How do you bind a surface that changes character every few residues? Our site, on a DUF2442 domain-containing protein from Gammaproteobacteria, combines acidic loops, a lysine-rich helix, and exposed aromatic and methionine side chains. An antibody Fv has to accommodate them all at once.

Here is the target: MKLQAFEHKKQYVFVLEFEDHSRVEADLSSLLADYVEPSAIKTAQIDPDWGCLMFKDGMVDIEPKTLYKFAMKNQ

And here is the starting Fv: VH: QVQLVQSGAEVVKPGASVKVSCKASGYNIELQFIHWVRQAPGQGLEWIGSIMSIVEDENYAQKFQGRATLTVDTSISTAYMELSRLRSDDTAVYYCTRFETLHYDKDGVWGKGTTVTVSS VL: DIVMTQTPLSLSVTPGQPASISCKSSQSLLSPRRDRRLSWYLQKPGQSPQSLIYKLSNRSSGVPDRFSGSGSGTDFTLKISRVEAEDVGVYYCGQLLFDRATFGSGTKVEIK

The predicted pose of the binder on its target:
């Protein structure tokens, strides 16, 4: 389940759109806060091959399946 | 300080099952994958599977699909690996580990291993 | 299914000399970023594996700077600039994804 698009809202809150066209707003703070300082949130991007959400040029990334499952449970 | 403490050695007969425990301390076990890896005598590392309980995500190597079962009891911060229909070639040291999955500045953490001996 | 092949299988090194261990994946990654998920471990005699290098080239906490990792595509290298007695053991490369891992066959390093 690849991530196709995202929109950063505030802090660690993202709107996420997956390849099944599902769209969900989720607070990712419990996954990310220990690894992505607030100043690095702007480095968010999608790996075009793997469809993972990543930060800091790929030093921090989340498997798409894990992101999808987490977002659906924590919206 | 992150630690993974595993249950003691097991001697079991072929055809039986074994359940190895891995108690995590120093972090929230729900929010990271716990991986299970085994090492037969004189052999390399063989990945068995992983579990992340908060997302109910369980993953198994094809070789272990249908024989291995991974669970987490969050109330006691303990992960379990159960392997069924044991054979002599399942004799190995079984490790739990939390790999450094994100850019967190600490090492991945490995348990000390649980020796499982399958003997008639 | 990715197979990780390590060479050499064993290495006997004079103390103070350099050592180099190769890890090759059976498939090129679909993206250069996937090769950043290459890690190295050391298993000292009688111990659990321990992390040396994560995300291709980052040293784990407490790992001396004589250890370095590099590579891209399918070819990865661990270098030890000056081997010491405490470096004895079996070295494994591993491709770590969050939910899966694949390990190389291992390279045994001994002091001669």
């Amino acid at each position: 389940m690849k991530l196709q698009a995202f929109e950063h809202k505030k802090q660690y809150v993202f709107v996420l759109e997956f390849e099944d066209h599902s769209r969900v707003e989720a607070d990712l703070s419990s996954l990310l806060a220990d690894y992505v300082e607030p100043s690095a949130i702007k480095t968010a991007q999608i790996d075009p091959d793997w469809g993972c959400l990543m930060f800091k040029d790929g030093m921090v990334d989340i498997e798409p399946k894990t992101l999808y499952k987490f977002a659906m449970k924590n919206q | 300080q992150v630690q993974l403490v595993q249950s003691g050695a097991e001697v079991v007969k072929p055809g039986a099952s074994v359940k190895v425990s891995c108690k995590a301390s120093g972090y929230n076990i729900e929010l990271q994958f716990i991986h299970w890896v085994r090492q037969a005598p004189g052999q390399g590392l063989e990945w068995i599977g992983s579990i992340m309980s908060i997302v109910e995500d369980e993953n198994y190597a094809q070789k272990f699909q249908g024989r291995a079962t991974l669970t987490v009891d969050t109330s006691i911060s303990t992960a379990y690996m159960e392997l069924s229909r044991l054979r002599s070639d399942d004799t190995a040291v079984y490790y739990c580990t939390r790999f450094e999955t994100l850019h967190y500045d600490k090492d991945g953490v490995w348990g000390k291993g649980t020796t499982v001996t399958v003997s008639s | 299914d990715i197979v990780m092949t390590q060479t050499p299988l064993s290495l006997s090194v004079t103390p103070g000399q350099p050592a180099s261990i190769s890890c090759k994946s059976s498939q090129s990654l679909l993206s250069p970023r996937r090769d950043r998920r290459l890690s190295w471990y050391l298993q000292k005699p009688g111990q659990s594996p321990q992390s040396l290098i994560y995300k291709l080239s980052n040293r784990s906490s407490g790992v001396p700077d004589r250890f370095s990792g590099s590579g891209s595509g399918t070819d990865f290298t661990l270098k030890i600039s000056r081997v010491e007695a405490e470096d004895v053991g079996v070295y494994y490369c591993g491709q770590l994804l969050f939910d899966r891992a694949t390990f190389g066959s291992g390279t045994k390093v001994e002091i001669k």

Every structure and binding outcome we discuss is computed, and none is measured. Numbering runs sequentially along each chain. Binder residues are labelled heavy-chain or light-chain, and each step is compared with the best design so far, the reference.

## Step 1: Heavy-chain 103

We begin with heavy-chain H103P, and predicted binding is reduced. In CDR-H3, histidine grazes target Tyr35, Met59 and Val60, whereas proline rests against the latter two. Light-chain Arg33 gains a salt bridge to target Asp47, but light-chain Lys55 loses its bridge to target Asp61, possibly a poor trade. We keep the starting design.

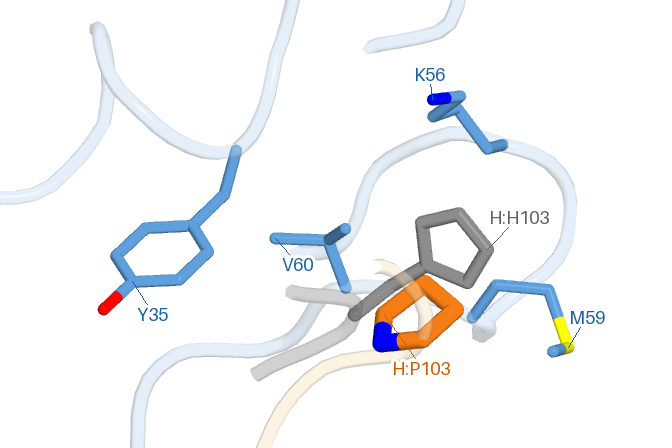
Heavy-chain H103P, with the old side chain gray, the new one orange, and target Tyr35, Met59 and Val60 blue. Dashes in these pictures mark polar contacts in a single prediction; the discussion ignores those that don't recur across predictions.

## Step 2: Light-chain 34

Light-chain R34G scores far below the reference and is dropped. This CDR-L1 arginine lies against target Trp50, and with glycine the binder cannot be placed reliably. Losing the side chain or loosening the loop could be responsible, but we have no dependable structure to tell us.

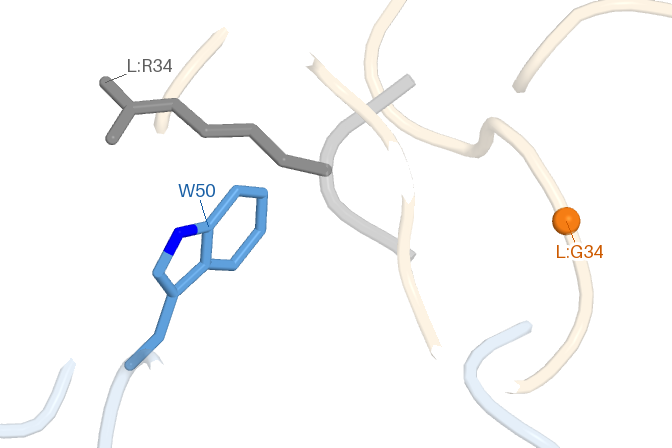
Light-chain R34G near target Trp50, with the variant laid onto the earlier pose.

## Step 3: Heavy-chain 55 and light-chain 32

With heavy-chain V55I/light-chain P32S, predicted binding is improved. In CDR-H2, the larger isoleucine keeps valine's contacts with target Lys69 and Phe70 and also reaches Thr66. Serine brushes target Asp49, where proline has no lasting contact, while light-chain Arg34 leaves target Trp50. Fuller packing or a freer loop may help, but we cannot separate them. Both mutations enter the reference.

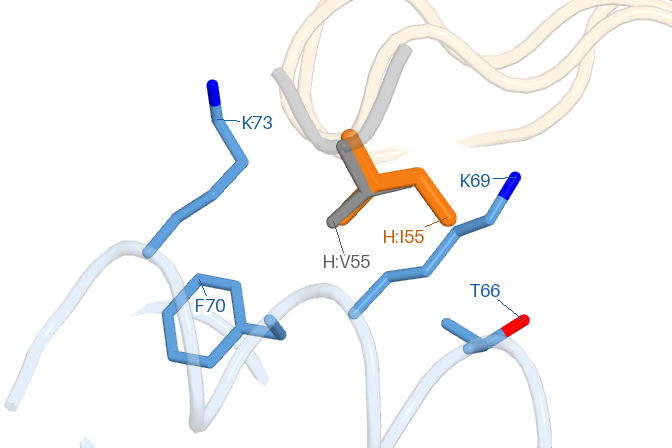
Heavy-chain V55I beside target Thr66, Lys69 and Phe70.

## Step 4: Light-chain 32

Next comes light-chain S32R, which scores below the new reference. Serine's glancing contact with target Asp49 gives way to arginine lying against Trp50. Arginine often suits an aromatic face, so the contacts alone do not explain the loss. Serine stays.

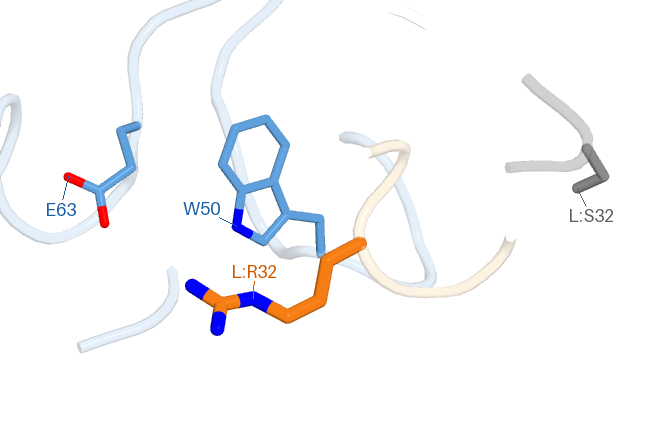
Light-chain S32R with target Trp50 and Glu63, the old binder laid onto the new pose.

## Step 5: Light-chain 31

For light-chain S31A, predicted binding is reduced. Serine just reaches target Asp49, alanine makes no consistent contact, and heavy-chain His103 comes away from target Tyr35. Perhaps the hydroxyl helps position CDR-L1 beside the acidic loop. We retain it.

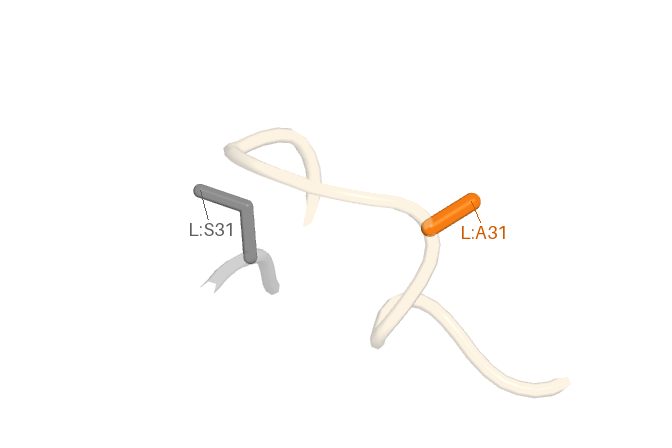
Light-chain S31A, the old binder laid onto the new pose, with no target residue close enough to draw.

## Step 6: Heavy-chain 104 and light-chain 31

The pair heavy-chain Y104P/light-chain S31M scores below the reference. Tyrosine leans on target Tyr35, while proline meets Met59 instead. Methionine loses serine's faint contact with target Asp49. Either the missing aromatic ring or the missing serine could matter, and neither mutation is kept.

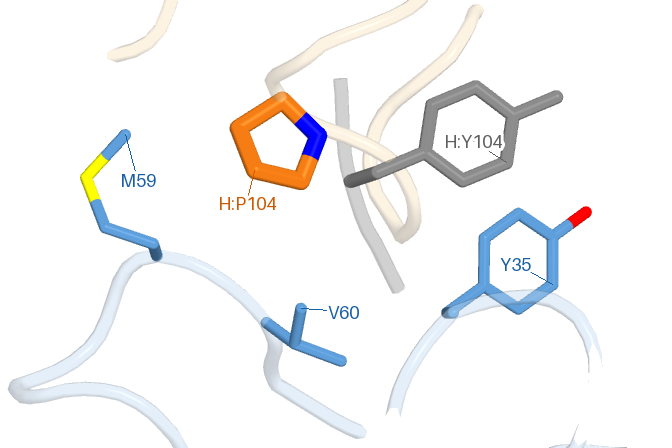
Heavy-chain Y104P among target Tyr35, Met59 and Val60.

## Step 7: Light-chain 35

Now take light-chain D35I: predicted binding is improved. Aspartate has no stable partner, but isoleucine nestles among target Asp47, Trp50, Cys52, Met54 and Asp61. A nonpolar patch bordered by acids plausibly welcomes a hydrocarbon and repels another carboxylate.

The neighbours respond too. Light-chain Ser32 now hydrogen-bonds to target Asp49, and light-chain Arg34 forms a salt bridge with target Asp57, although heavy-chain Met52 leaves target Thr66. This becomes the reference.

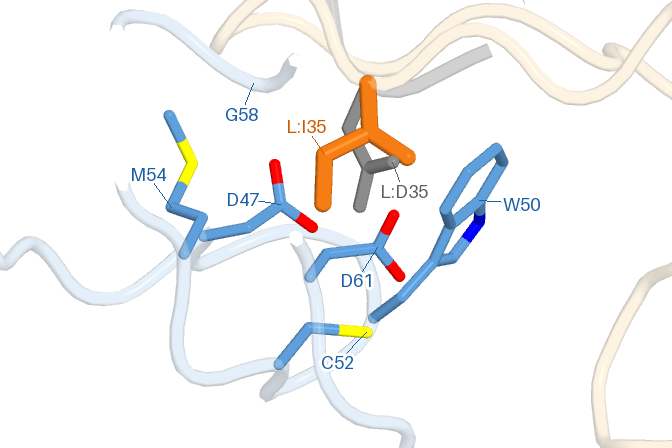
Light-chain D35I with target Asp47, Trp50, Cys52, Met54 and Asp61.

## Step 8: Heavy-chain 102 and 103

Heavy-chain L102F/H103P leaves predicted binding essentially unchanged. Phenylalanine settles against target Leu31, Asp61 and Ile62, which leucine only skims. Proline exchanges histidine's marginal contact with target Asp61 for packing against Tyr35. However, heavy-chain Tyr104 loses that same tyrosine, and light-chain Lys55 loses its hydrogen bond to the target Gly58 backbone. Gains and losses may cancel, and the reference stands.

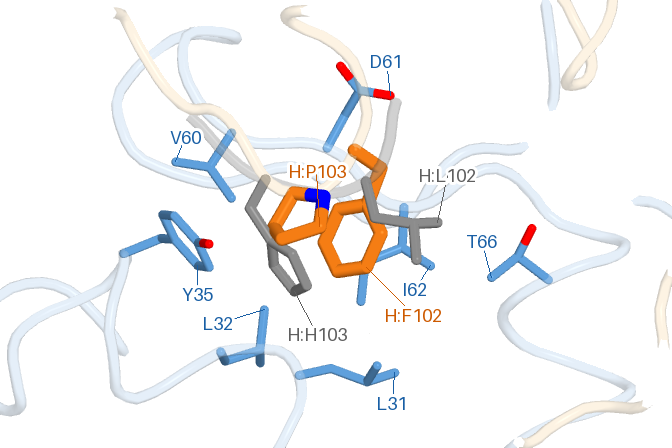
Heavy-chain L102F/H103P beside target Leu31, Tyr35, Asp61 and Ile62.

## Step 9: Heavy-chain 101

Heavy-chain T101H scores about level with the reference. Threonine scarcely meets target Asp61, and histidine finds no regular partner, so little seems to be at stake here. We stay with threonine.

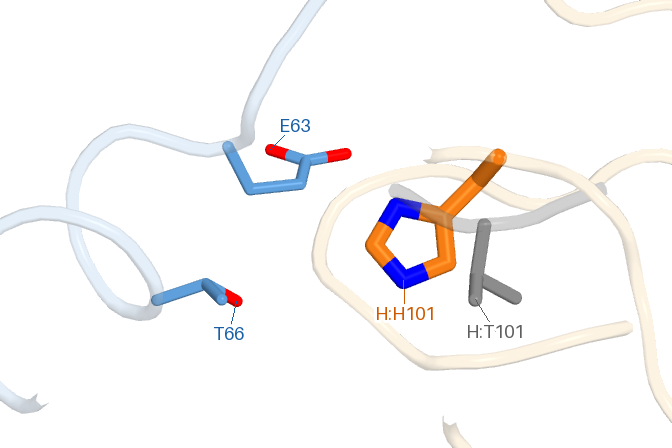
Heavy-chain T101H near target Glu63 and Thr66.

## Step 10: Heavy-chain 101 and light-chain 33

In the combination heavy-chain T101H/light-chain R33F, predicted binding is about unchanged. Histidine stays at the fringe, near target Asp61 and Glu63. Phenylalanine preserves arginine's packing against target Pro48 and Met54, loses Asp47, and replaces the hydrogen bond to Gln45 with simple contact. The ring may stand in for arginine's hydrocarbon stem. Neither mutation goes forward.

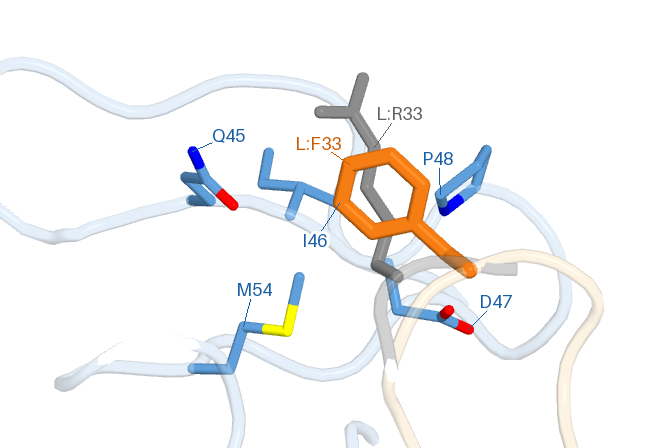
Light-chain R33F with target Gln45, Asp47, Pro48 and Met54.

## Step 11: Heavy-chain 54 and 104

Heavy-chain I54R/Y104K scores below the reference. Isoleucine covers target Phe70, whereas arginine finds nothing to hold. Lysine makes a salt bridge to target Asp34 but gives up tyrosine's contacts with Tyr35 and Met59. An added charge pair apparently fails to repay the lost packing, though we cannot divide the blame. We discard both.

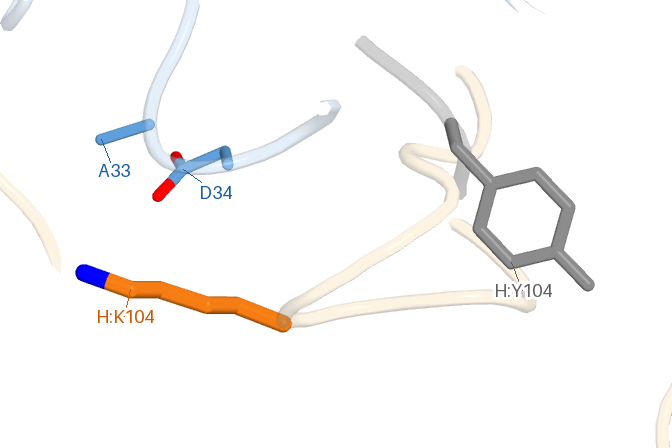
Heavy-chain Y104K near target Ala33 and Asp34, the old binder laid onto the new pose.

## Step 12: Heavy-chain 104 and light-chain 36

After heavy-chain Y104F/light-chain R36G, predicted binding is effectively unchanged. Phenylalanine keeps target Tyr35 and Met59 and adds Val60, suggesting that tyrosine's hydroxyl is dispensable. Neither residue at light-chain 36 engages the target steadily, yet nearby contacts shift: light-chain Arg34 gains target Asp47 and Cys52, while light-chain Ile35 loses target Asp47 and Trp50. The reference remains.

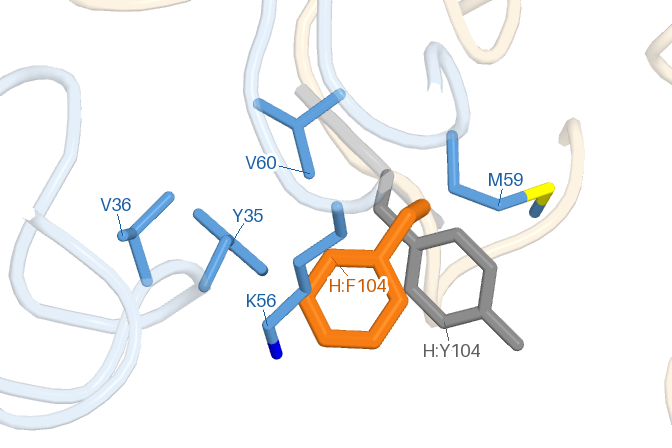
Heavy-chain Y104F beside target Tyr35, Met59 and Val60.

## Step 13: Light-chain 33

On its own, light-chain R33F scores roughly even with the reference. Again the hydrogen bond to target Gln45 disappears while packing against Pro48 and Met54 survives. Covering this surface may matter more than carrying a charge. We keep arginine.

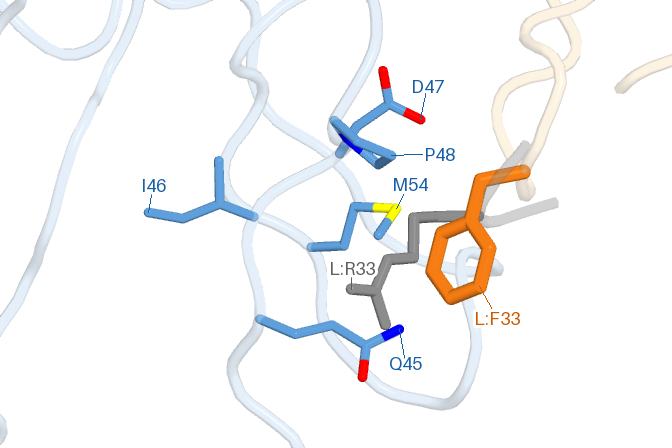
Light-chain R33F near target Gln45, Pro48 and Met54.

## Step 14: Heavy-chain 103 and light-chain 35

With heavy-chain H103P/light-chain I35V, predicted binding is reduced. Proline rests on target Val60, where histidine only grazes Asp61. Valine retains target Asp47 and Trp50 but loses isoleucine's reach to Cys52, Met54 and Asp61. The shorter side chain may underfill the patch, but this proline also scores below the reference alone in step 1. Both are set aside.

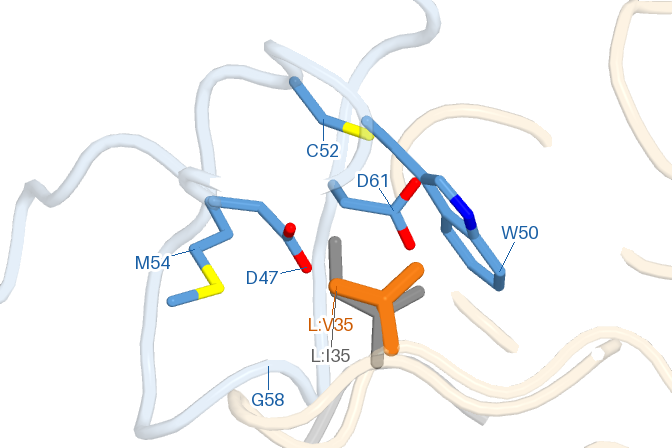
Light-chain I35V with target Asp47, Trp50, Cys52, Met54 and Asp61.

## Step 15: Heavy-chain 56 and light-chain 31

Heavy-chain E56W/light-chain S31H scores below the reference. Tryptophan still touches target Lys73 but cannot make glutamate's salt bridge. Histidine keeps target Trp50 but loses the Asp49 contact and the Asp47 hydrogen bond that serine now makes. Light-chain Ile35 also slips off target Asp47 and Trp50. Either polar loss could contribute, and we adopt neither mutation.

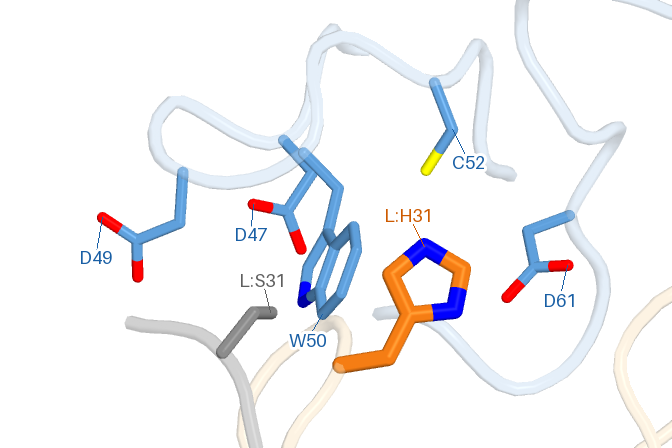
Light-chain S31H beside target Asp47, Asp49 and Trp50.

## The resulting design

The best design is the one from step 7, carrying heavy-chain V55I and light-chain P32S/D35I. It scores far above the start, and its interface is predicted with confidence.

Here is its sequence: VH: QVQLVQSGAEVVKPGASVKVSCKASGYNIELQFIHWVRQAPGQGLEWIGSIMSIIEDENYAQKFQGRATLTVDTSISTAYMELSRLRSDDTAVYYCTRFETLHYDKDGVWGKGTTVTVSS VL: DIVMTQTPLSLSVTPGQPASISCKSSQSLLSSRRIRRLSWYLQKPGQSPQSLIYKLSNRSSGVPDRFSGSGSGTDFTLKISRVEAEDVGVYYCGQLLFDRATFGSGTKVEIK

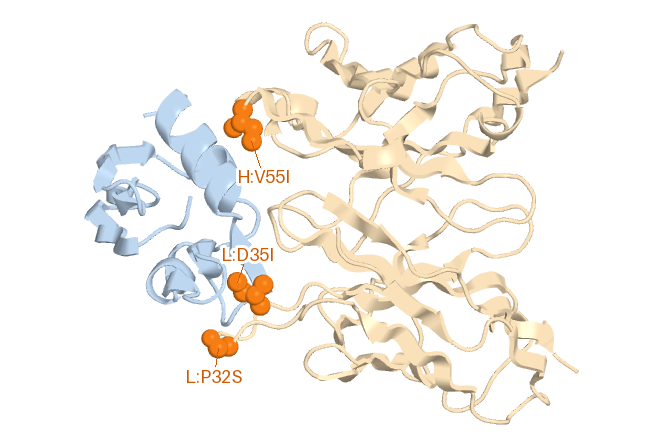
The whole final complex, target pale blue and binder pale orange, with side chains that differ from the start as orange spheres.

So what does this target want? In CDR-L1, the predictions favor isoleucine at light-chain 35, filling the patch around target Trp50, Cys52 and Met54. They favor serines at light-chain 31 and 32, hydrogen-bonding to target Asp47 and Asp49. Around them, light-chain Arg34, Arg37 and Lys55 pair with target acids, while light-chain 33 accepts arginine or phenylalanine.

Along the target helix, the charges reverse. The favored design sets heavy-chain Glu56 and Asp57 against target Lys65, Lys69 and Lys73, with isoleucines at heavy-chain 54 and 55 covering target Phe70. Heavy-chain 104 appears to want an aromatic ring against target Tyr35 and Met59. These heavy-chain preferences are less certain, since they rest on modelled contacts and paired mutations.

The predictions argue against aspartate at light-chain 35, glycine at light-chain 34, and replacing those small serines. Extra contacts at heavy-chain 101 to 103 bring no clear gain. What they favor is nonpolar side chains on the nonpolar patches, with complementary charges and hydrogen bonds around the edges.